Engineer: What stands out on this target is an arginine at the start of a strand, beside a greasy helix. The target is a DUF6894 family protein from Sphingomonas, and the binder is an antibody Fv. What are we working from?
Target: MSRYYFHREGAGDTSDPAGAELPDDGAVREWAKREALILGIEQIRQQGRLVLGSRVTVTDEDGAEVARVCVGDAIEVHE
Starting antibody, heavy then light chain: VH: EVQLVESGGGLVQPGGSLRLSCAASGFTIRVYIIHWVRQAPGKGLEWVASIISDGIPISYADSVKGRFTISADTSKNTAYLQMNSLRAEDTAVYYCARELFYREGLTIYFYMAFDYWGQGTLVTVSS VL: DIQMTQSPSSLSASVGDRVTITCRASQSIDDELAWYQQKPGKAPKLLIYSTDTLQSGVPSRFSGSRSGTDFTLTISSLQPEDFATYYCQQAYTYPLTFGQGTKVEIK

A model of the two together, with the target as the first chain:
């Protein structure tokens, strides 16, 4: 179990101050995909648009990027 | 040609459940927002729920929150409306509809207007 | 929630008449309003979106306009196929809401 942080980037950046404890790389990827889907839904509800190049960037406790998921790829709309 | 075909309507008792289907052809529903809109006999139109992608609901009307669940199976190009705890006021023709959008580079703009509608399926909730 | 108030509820007109239908939003919706036509036993058909943009295939006799929160659908010369019920819909925010409808009947 390690703590990972799920930041929103590319269309109004938002850092994740709390993070989540996850057991392995597979869980990190699934969490990041879910967060990217949620980001896309919020864009639609709040702005009536979807920014395909916006993304969830995952960092570890040292700030190193360990994963990245674009909203377009999470919804399966290719850029 | 773009088509939406609803099915699953019928007669059900109050408190019962139904599952409506919206089969799409002529386009892939994954990038479109699919809506359910209902019309009680002799009445106007009421928006019910909206979804994008596999099982990612956008919003529900207050009148159906907690009772209805919108979902989609993009591998079957089909959206669904699971209706539980049905009431007499849920009696209506249920339409599925596609939202008009336009893509500009890396941004999709959703117009929140419905360019294609199915034929509708009648749900009657009666004792 | 944004309420859409349509008027009149019905009207009678003859072929060739100019027809106007009004829709008022309970708050600002910018220009994000759509108009639909519905014939008996049929699904609604999109006519206009974004206040004044005609959907593909819609005849140019249909037009839309806005003054503040008041929106107008105009049919410049009514045709036999235009006898139907018309609905406005705000496309600004969830929940999406419709006007009550305006039935246009032959005189």
């Amino acid at each position: 179990m390690s703590r990972y942080y799920f930041h929103r980037e590319g269309a109004g950046d938002t850092s994740d101050p709390a993070g989540a404890e996850l057991p392995d790389d597979g869980a990190v990827r699934e969490w990041a995909k879910r967060e990217a889907l949620i980001l896309g839904i919020e864009q639609i509800r709040q702005q009536g648009r979807l920014v395909l190049g916006s993304r969830v960037t995952v960092t570890d406790e040292d700030g190193a990027e360990v994963a990245r998921v674009c909203v377009g790829d999470a919804i399966e709309v290719h850029e | 040609e773009v088509q939406l075909v609803e099915s699953g309507g019928g007669l059900v008792q109050p408190g019962g459940s139904l599952r409506l289907s919206c089969a799409a052809s002529g386009f892939t529903i994954r990038v479109y927002i699919i809506h359910w809109v209902r019309q009680a006999p002799g009445k106007g139109l009421e928006w019910v729920a909206s979804i994008i992608s596999d099982g990612i609901p956008i919003s529900y009307a207050d009148s159906v929150k907690g009772r209805f669940t919108i979902s989609a199976d993009t591998s079957k190009n089909t959206a669904y409306l699971q209706m539980n705890s049905l009431r007499a006021e849920d009696t209506a023709v249920y339409y599925c509809a596609r939202e008009l959008f336009y893509r500009e580079g890396l941004t999709i703009y959703f117009y929140m207007a419905f360019d294609y509608w199915g034929q509708g399926t009648l749900v009657t909730v009666s004792s | 929630d944004i309420q859409m108030t349509q008027s009149p509820s019905s009207l009678s007109a003859s072929v060739g008449d100019r027809v106007t239908i009004t829709c008022r939003a309970s708050q600002s919706i910018d220009d994000e309003l759509a108009w639909y036509q519905q014939k008996p036993g049929k699904a609604p058909k999109l006519l206009i979106y974004s206040t004044d943009t005609l959907q593909s295939g819609v005849p140019s006799r249909f037009s839309g306009s806005r003054s503040g929160t008041d929106f107008t659908l105009t049919i410049s010369s009514l045709q036999p196929e235009d006898f139907a019920t018309y609905y406005c819909q705000q496309a600004y925010t969830y929940p999406l809401t419709f006007g009550q409808g305006t039935k246009v009947e032959i005189k």

Analyst: That arginine is Arg49. Around it lie the helix residues Leu37, Ile41, Ile44 and Arg45, the strand residues Leu50 and Val51, and the loop residues Gly48, Leu52 and Gly53. A second edge runs from Ala74 to Val77. The poses and binding outcomes here are all computer estimates drawn from predicted interfaces; nobody has measured them. Antibody numbering simply counts along each chain, HC or LC.

Engineer: The first design has two changes in the third HC loop, HC Thr107Gly + HC Phe110Val. Thr107 lies against target Arg49. Phe110 covers target Ile44, Gly48 and Arg49, and its backbone pairs with that of Gly48. What happens?

Analyst: The pair is predicted to be strongly harmful, so the starting antibody remains the current lead. The model offers no reliable placement for either new residue. Valine is smaller than phenylalanine and has no aromatic ring, so it probably covers less of the target, but the two changes can't be separated.

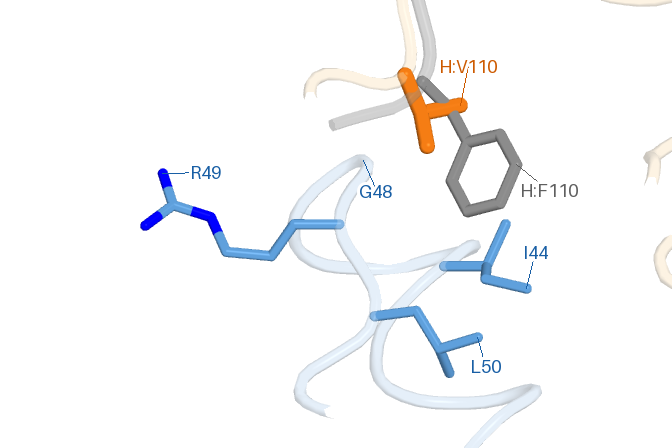
HC Phe110Val laid onto the earlier design's pose, with the old side chain gray, the new one orange, and target Ile44, Gly48, Arg49 and Leu50 blue. Here and below, any dashes link polar atoms that lie close in one sampled model; only those that persist from model to model count as bonds in the text.

Engineer: Next is HC Ile58Arg + HC Phe110Thr. Ile58, in the second HC loop, lies on target Ile44 and Arg45, and its backbone bonds to Arg45. Phe110 is as before.

Analyst: This design is a far poorer predicted binder, and the lead stays. Neither residue settles into a position that can be trusted. One likely problem is charge: Arg58 would bring a second positive group close to target Arg45.

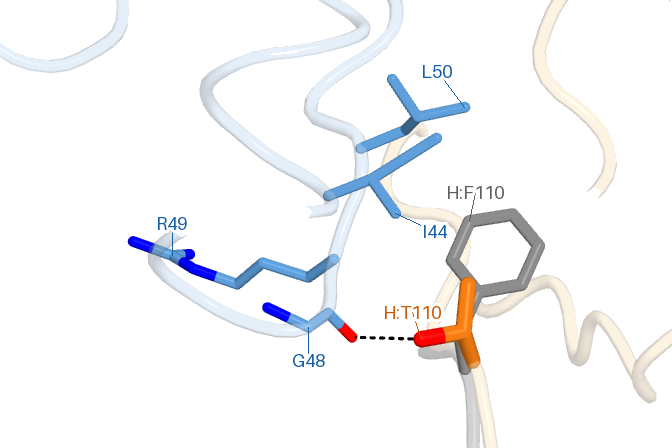
HC Phe110Thr beside target Ile44, Gly48, Arg49 and Leu50.

Engineer: Now HC Ile52Met + HC Phe110Gln. Ile52, also in the second loop, touches target Ile44, the same helix residue that Phe110 reaches.

Analyst: Together they are predicted to destabilize the complex severely. The lead doesn't change, and the contacts of Met52 and Gln110 can't be read with any confidence. Glutamine's polar amide is probably a poor substitute for an aromatic ring next to Ile44.

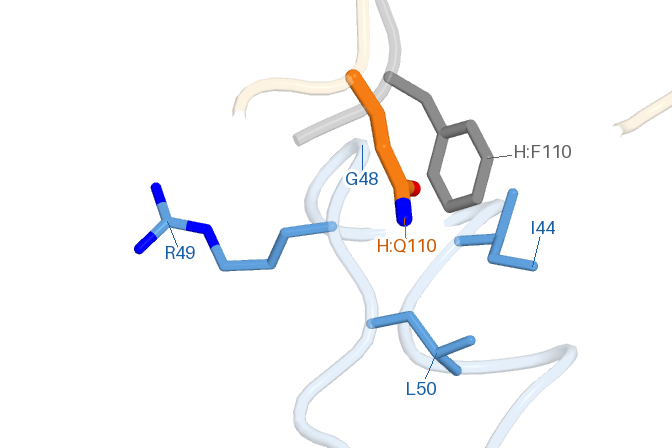
HC Phe110Gln laid onto the earlier design's pose, near target Ile44, Gly48, Arg49 and Leu50.

Engineer: What about HC Leu106Gly + HC Phe110Ser? Leu106 pairs backbone to backbone with target Leu52, while Phe110 still spans Ile44, Gly48 and Arg49.

Analyst: The combination is predicted to be damaging, though less drastically than the designs before it. The lead is kept. The new contacts are too uncertain to describe. Serine is small and polar, so it likely gives up much of what the ring covers.

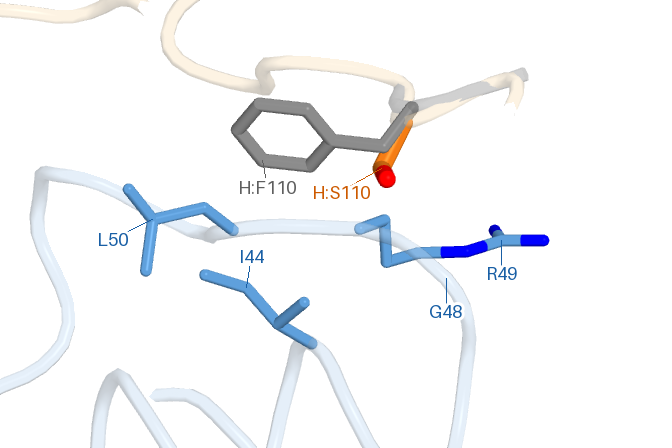
HC Phe110Ser beside target Ile44, Gly48, Arg49 and Leu50.

Engineer: The next design leaves Phe110 alone and has four changes: HC Pro57Met + HC Leu106Met + HC Ile108Trp + HC Tyr109Gln. Pro57 only grazes target Ile41. Leu106 pairs with Leu52, Ile108 lies on Leu50 and Leu52 and pairs with Leu50's backbone, and Tyr109 rests on Arg49.

Analyst: It is a much poorer predicted binder, so the lead holds. No dependable arrangement emerges for any of the four. Tryptophan is far bulkier than isoleucine and may not fit against Leu50 and Leu52, but four changes at once leave the cause open.

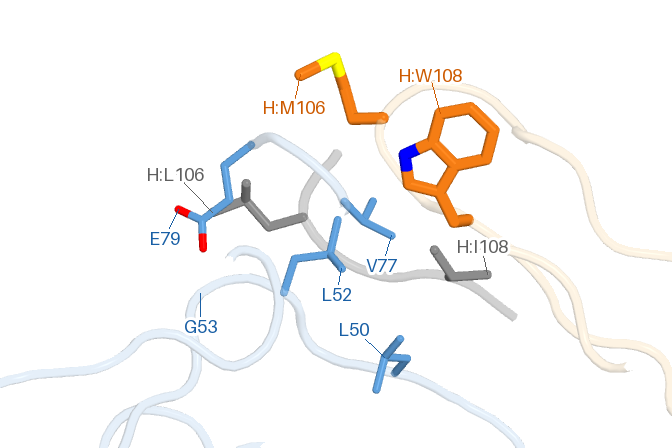
HC Ile108Trp and HC Leu106Met laid onto the earlier design's pose, near target Leu50, Leu52, Gly53, Val77 and Glu79.

Engineer: Then a single change, HC Leu106Glu. The leucine's listed contact is the backbone pairing with target Leu52. What does an acid do there?

Analyst: It is predicted to be advantageous, and Leu106Glu becomes the current lead. Glu106 keeps the pairing with Leu52, and its side chain adds a hydrogen bond to the backbone of target Gly53. Ile108 loses its packing on Leu50. The likely gain is that a polar side chain can bond to exposed backbone where leucine can't.

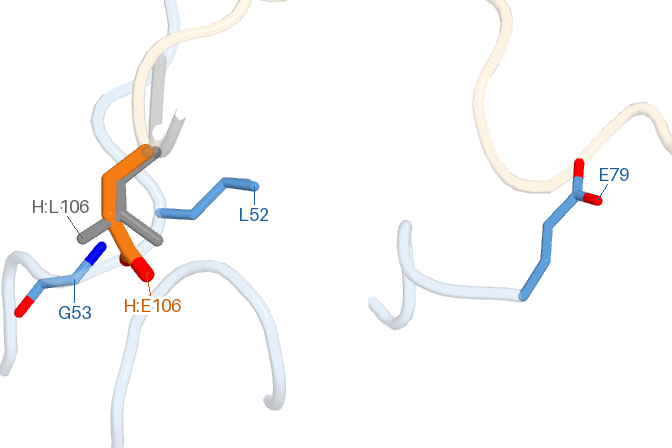
HC Leu106Glu with target Leu52, Gly53 and Glu79.

Engineer: On that lead comes HC Ile33Lys + HC Ser59Val + HC Arg103Tyr + HC Tyr109Arg. Ile33, in the first HC loop, touches target Ile44. Ser59 brushes Arg45, Arg103 brushes Leu52, and Tyr109 lies on Arg49.

Analyst: The set is predicted to be very harmful, and the Glu106 design stays in front. The prediction doesn't place the new side chains convincingly. Two of them look awkward on charge alone: Lys33 would face greasy Ile44, and Arg109 would face another arginine.

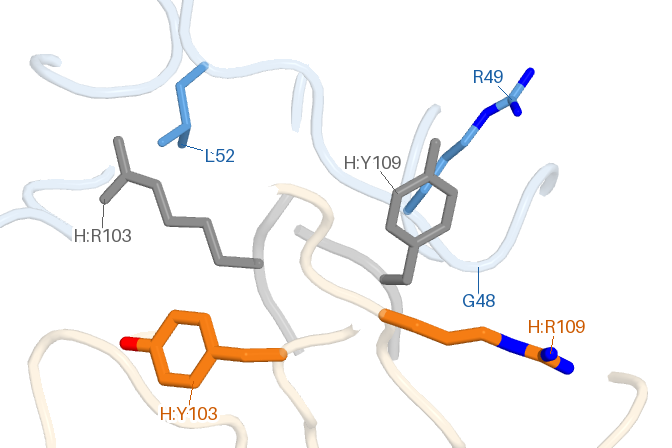
HC Arg103Tyr and HC Tyr109Arg laid onto the earlier design's pose, near target Gly48, Arg49 and Leu52.

Engineer: Now HC Arg30Ile + HC Phe110Lys. Arg30 forms a salt bridge with target Glu76, and Phe110 still lies over Ile44, Gly48 and Arg49.

Analyst: This design is predicted to destabilize the complex badly, so it goes no further. The pose shifts. Ile30 now meets Ile41, with no salt bridge to Glu76. Lys110 keeps the backbone pairing with Gly48 but no longer packs on Ile44 or Arg49. A positive charge is probably unwelcome beside Arg49, though either change could contribute.

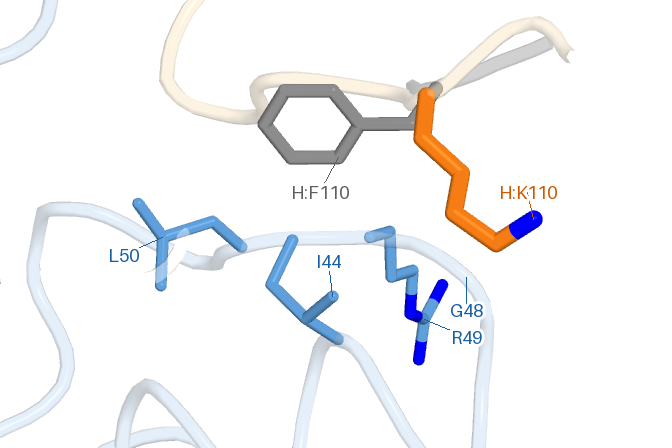
HC Phe110Lys beside target Ile44, Gly48, Arg49 and Leu50.

Engineer: The next design includes the light chain: HC Val31Ile + HC Glu106Gly + HC Ile108Leu + LC Tyr94Leu. Val31 touches target Val77. Glu106 bonds to Leu52 and Gly53, Ile108 pairs with Leu50 and packs on Leu52, and LC Tyr94 lies on Arg45.

Analyst: It is a poorer predicted binder, by a plain margin, and the lead is unchanged. Ile31 still touches Val77, and LC Leu94 still touches Arg45. Leu108 keeps its backbone pairing but packs on Leu50 instead of Leu52. Gly106 still pairs with Leu52 but, lacking a side chain, loses the bond to Gly53. That loss may matter, even though HC Arg103 gains a bond to the backbone of target His78.

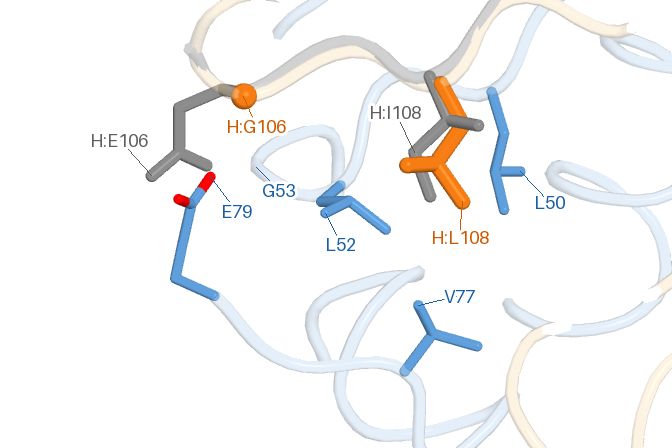
HC Ile108Leu and HC Glu106Gly near target Leu50, Leu52, Gly53, Val77 and Glu79.

Engineer: Next is HC Phe27Gln + HC Ile56Gln + HC Ile108Val + HC Tyr109Asp. Phe27 has no steady contact with the target. Ile56 lies on Leu37 and Ile41, Ile108 on Leu52, and Tyr109 on Arg49.

Analyst: This combination is predicted to stabilize the complex, and all four changes join the lead. Asp109 forms a salt bridge with Arg49, while Val108 keeps its backbone pairing and touches both Leu50 and Leu52. Gln56 makes only light contact with Ile41 and Arg45, and Gln27 has no steady contact. The pose also shifts, bringing HC Ile29, Arg30 and Val31 to Ile75. Opposite charges at Arg49 are a plausible reason, but the changes aren't tested apart.

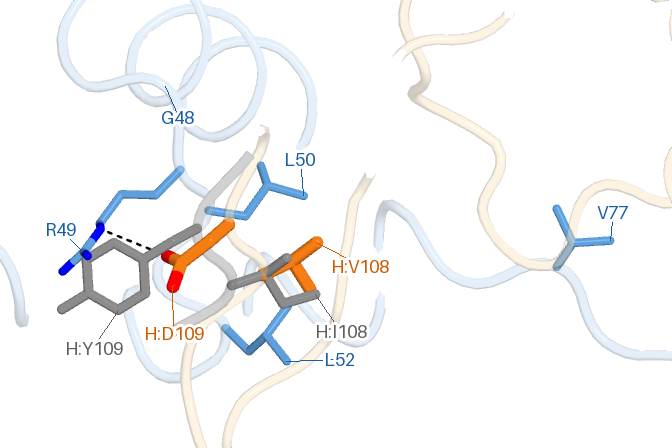
HC Ile108Val and HC Tyr109Asp with target Gly48, Arg49, Leu50, Leu52 and Val77.

Engineer: From there, HC Ile29Val + HC Arg30Lys + HC Ile52Tyr + HC Asp109Ala. Ile29 and Arg30 both pack on target Ile75, and Arg30 pairs with its backbone. Ile52 lies on Arg45, and Asp109 holds Arg49.

Analyst: The group is predicted to be severely damaging, so the lead keeps Asp109 and the rest. The model commits to no clear position for the replacements. Alanine has no charge to offer Arg49, which may be part of the trouble.

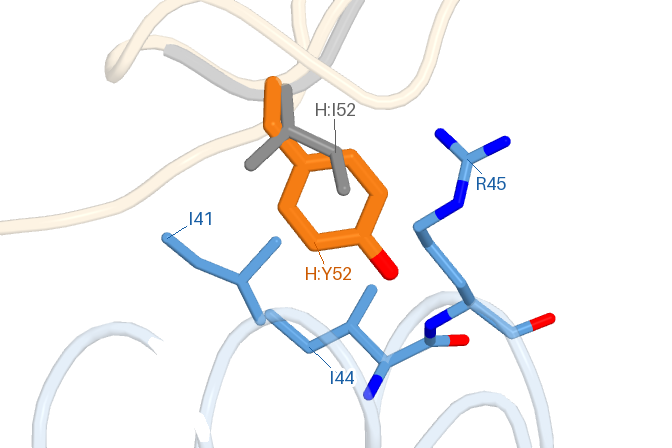
HC Ile52Tyr laid onto the earlier design's pose, near target Ile41, Ile44 and Arg45.

Engineer: Position 30 changes again in HC Arg30Val + HC Gly105Leu. Arg30 packs on Ile75 and pairs with its backbone, while Gly105 barely meets Leu52.

Analyst: The two together make a better predicted binder and become the current lead. Val30 keeps both contacts with Ile75. Leu105 has no steady contact, and Val31 moves off Ile75. An uncharged, greasy side chain probably suits Ile75 better than arginine does, but the share owed to Leu105 is unknown.

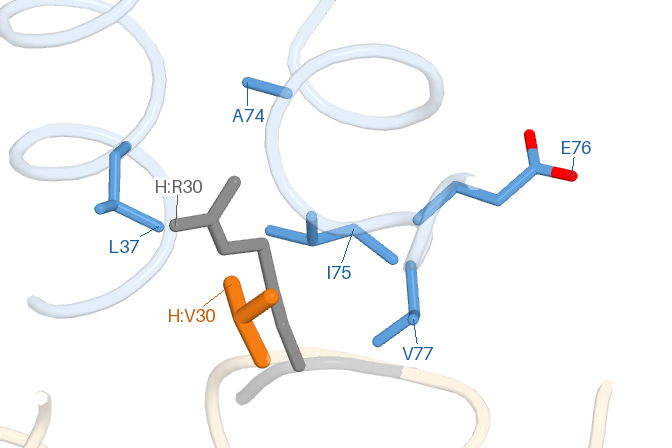
HC Arg30Val near target Leu37, Ala74, Ile75, Glu76 and Val77.

Engineer: HC Asp109Glu comes alone. Aspartate packs on target Arg49 and forms the salt bridge. Does one acid differ from the other?

Analyst: Hardly: the change is predicted to be harmless, with no real difference either way, so the lead keeps aspartate. Glu109 makes the same contacts with Arg49, probably because it carries the same negative charge.

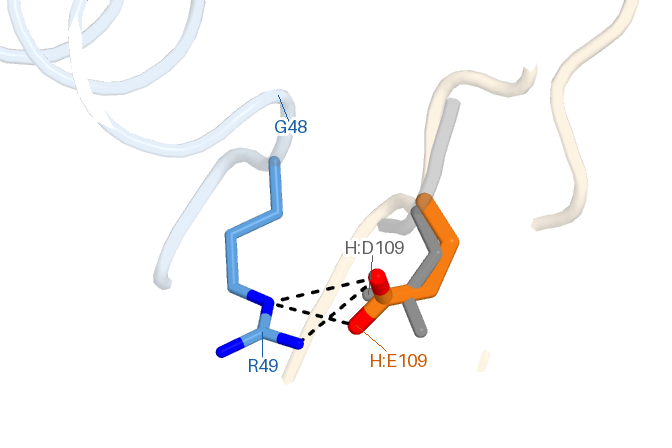
HC Asp109Glu with target Gly48 and Arg49.

Engineer: Another single change is HC Val31Gly. In the current lead, Val31 packs on target Leu37, Ile41 and Ile44.

Analyst: It is predicted to destabilize the complex strongly, and valine stays. Gly31 has no position firm enough to interpret. Glycine has no side chain to fill the space among those three greasy residues, which likely explains much of the drop.

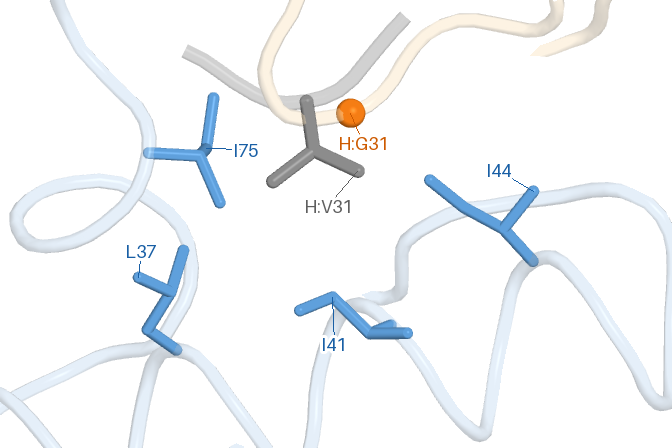
HC Val31Gly laid onto the earlier design's pose, near target Leu37, Ile41, Ile44 and Ile75.

Engineer: Now HC Thr28Tyr + HC Pro57Glu. Thr28 pairs backbone to backbone with target Val77, and Pro57's backbone bonds to Arg45.

Analyst: The pair is predicted to be highly damaging, and the lead stands. Tyr28 only skims Glu76, Val77 and His78, without the pairing to Val77. Glu57 keeps its backbone bond and packs on Ile41 and Arg45, and Gln56 gains contact with Ile41. The lost pairing may hurt, but these contacts don't account for so large a fall.

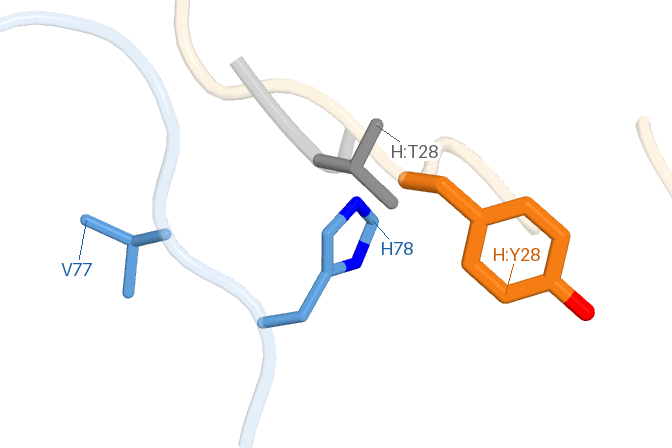
HC Thr28Tyr near target Val77 and His78.

Engineer: So which design finishes best?

Analyst: The one with Val30 and Leu105, built on the earlier gains. It is predicted to be far better than the start, with a confident modelled interface.
Final antibody, heavy then light chain: VH: EVQLVESGGGLVQPGGSLRLSCAASGQTIVVYIIHWVRQAPGKGLEWVASIISDGQPISYADSVKGRFTISADTSKNTAYLQMNSLRAEDTAVYYCARELFYRELETVDFYMAFDYWGQGTLVTVSS VL: DIQMTQSPSSLSASVGDRVTITCRASQSIDDELAWYQQKPGKAPKLLIYSTDTLQSGVPSRFSGSRSGTDFTLTISSLQPEDFATYYCQQAYTYPLTFGQGTKVEIK

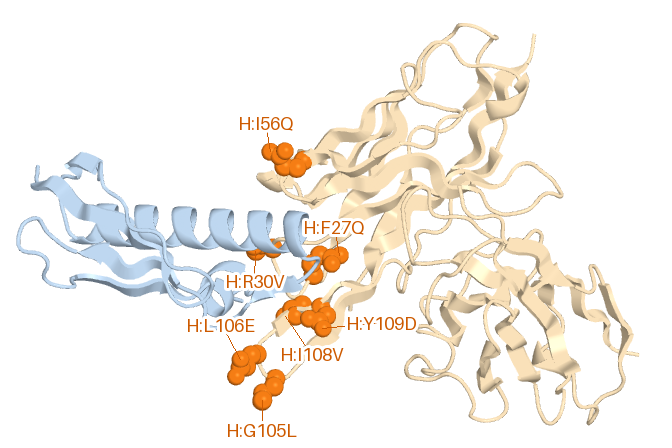
The whole final complex, target pale blue and binder pale orange, with the side chains that differ from the start as orange spheres.

Engineer: What does this target want from a binder?

Analyst: The predictions favor a heavy chain that does nearly all the work. Its third loop runs along Gly48 to Leu52, largely through backbone pairing. At HC 106, glutamate beats leucine in a direct comparison, apparently by also reaching Gly53. At HC 109, the predictions favor an acid for Arg49, and aspartate and glutamate serve equally well. Alanine, glutamine and arginine appear there only in failed combinations.

At HC 110, keep phenylalanine over Ile44 and Gly48. Valine, threonine, glutamine, serine and lysine all sit in poorer predicted designs, though always with another change. At HC 108, valine belongs to a successful group, while tryptophan and leucine belong to failed ones.

The first loop needs compact, greasy side chains. Valine at HC 31 fills the space by the helix, and glycine there is clearly unfavorable. Valine at HC 30 suits Ile75, with the caveat that it arrived alongside Leu105. Be wary of placing positive charge near Arg45 or Arg49, or lysine against Ile44; those warnings rest on combined changes, so they are cautions, not rules.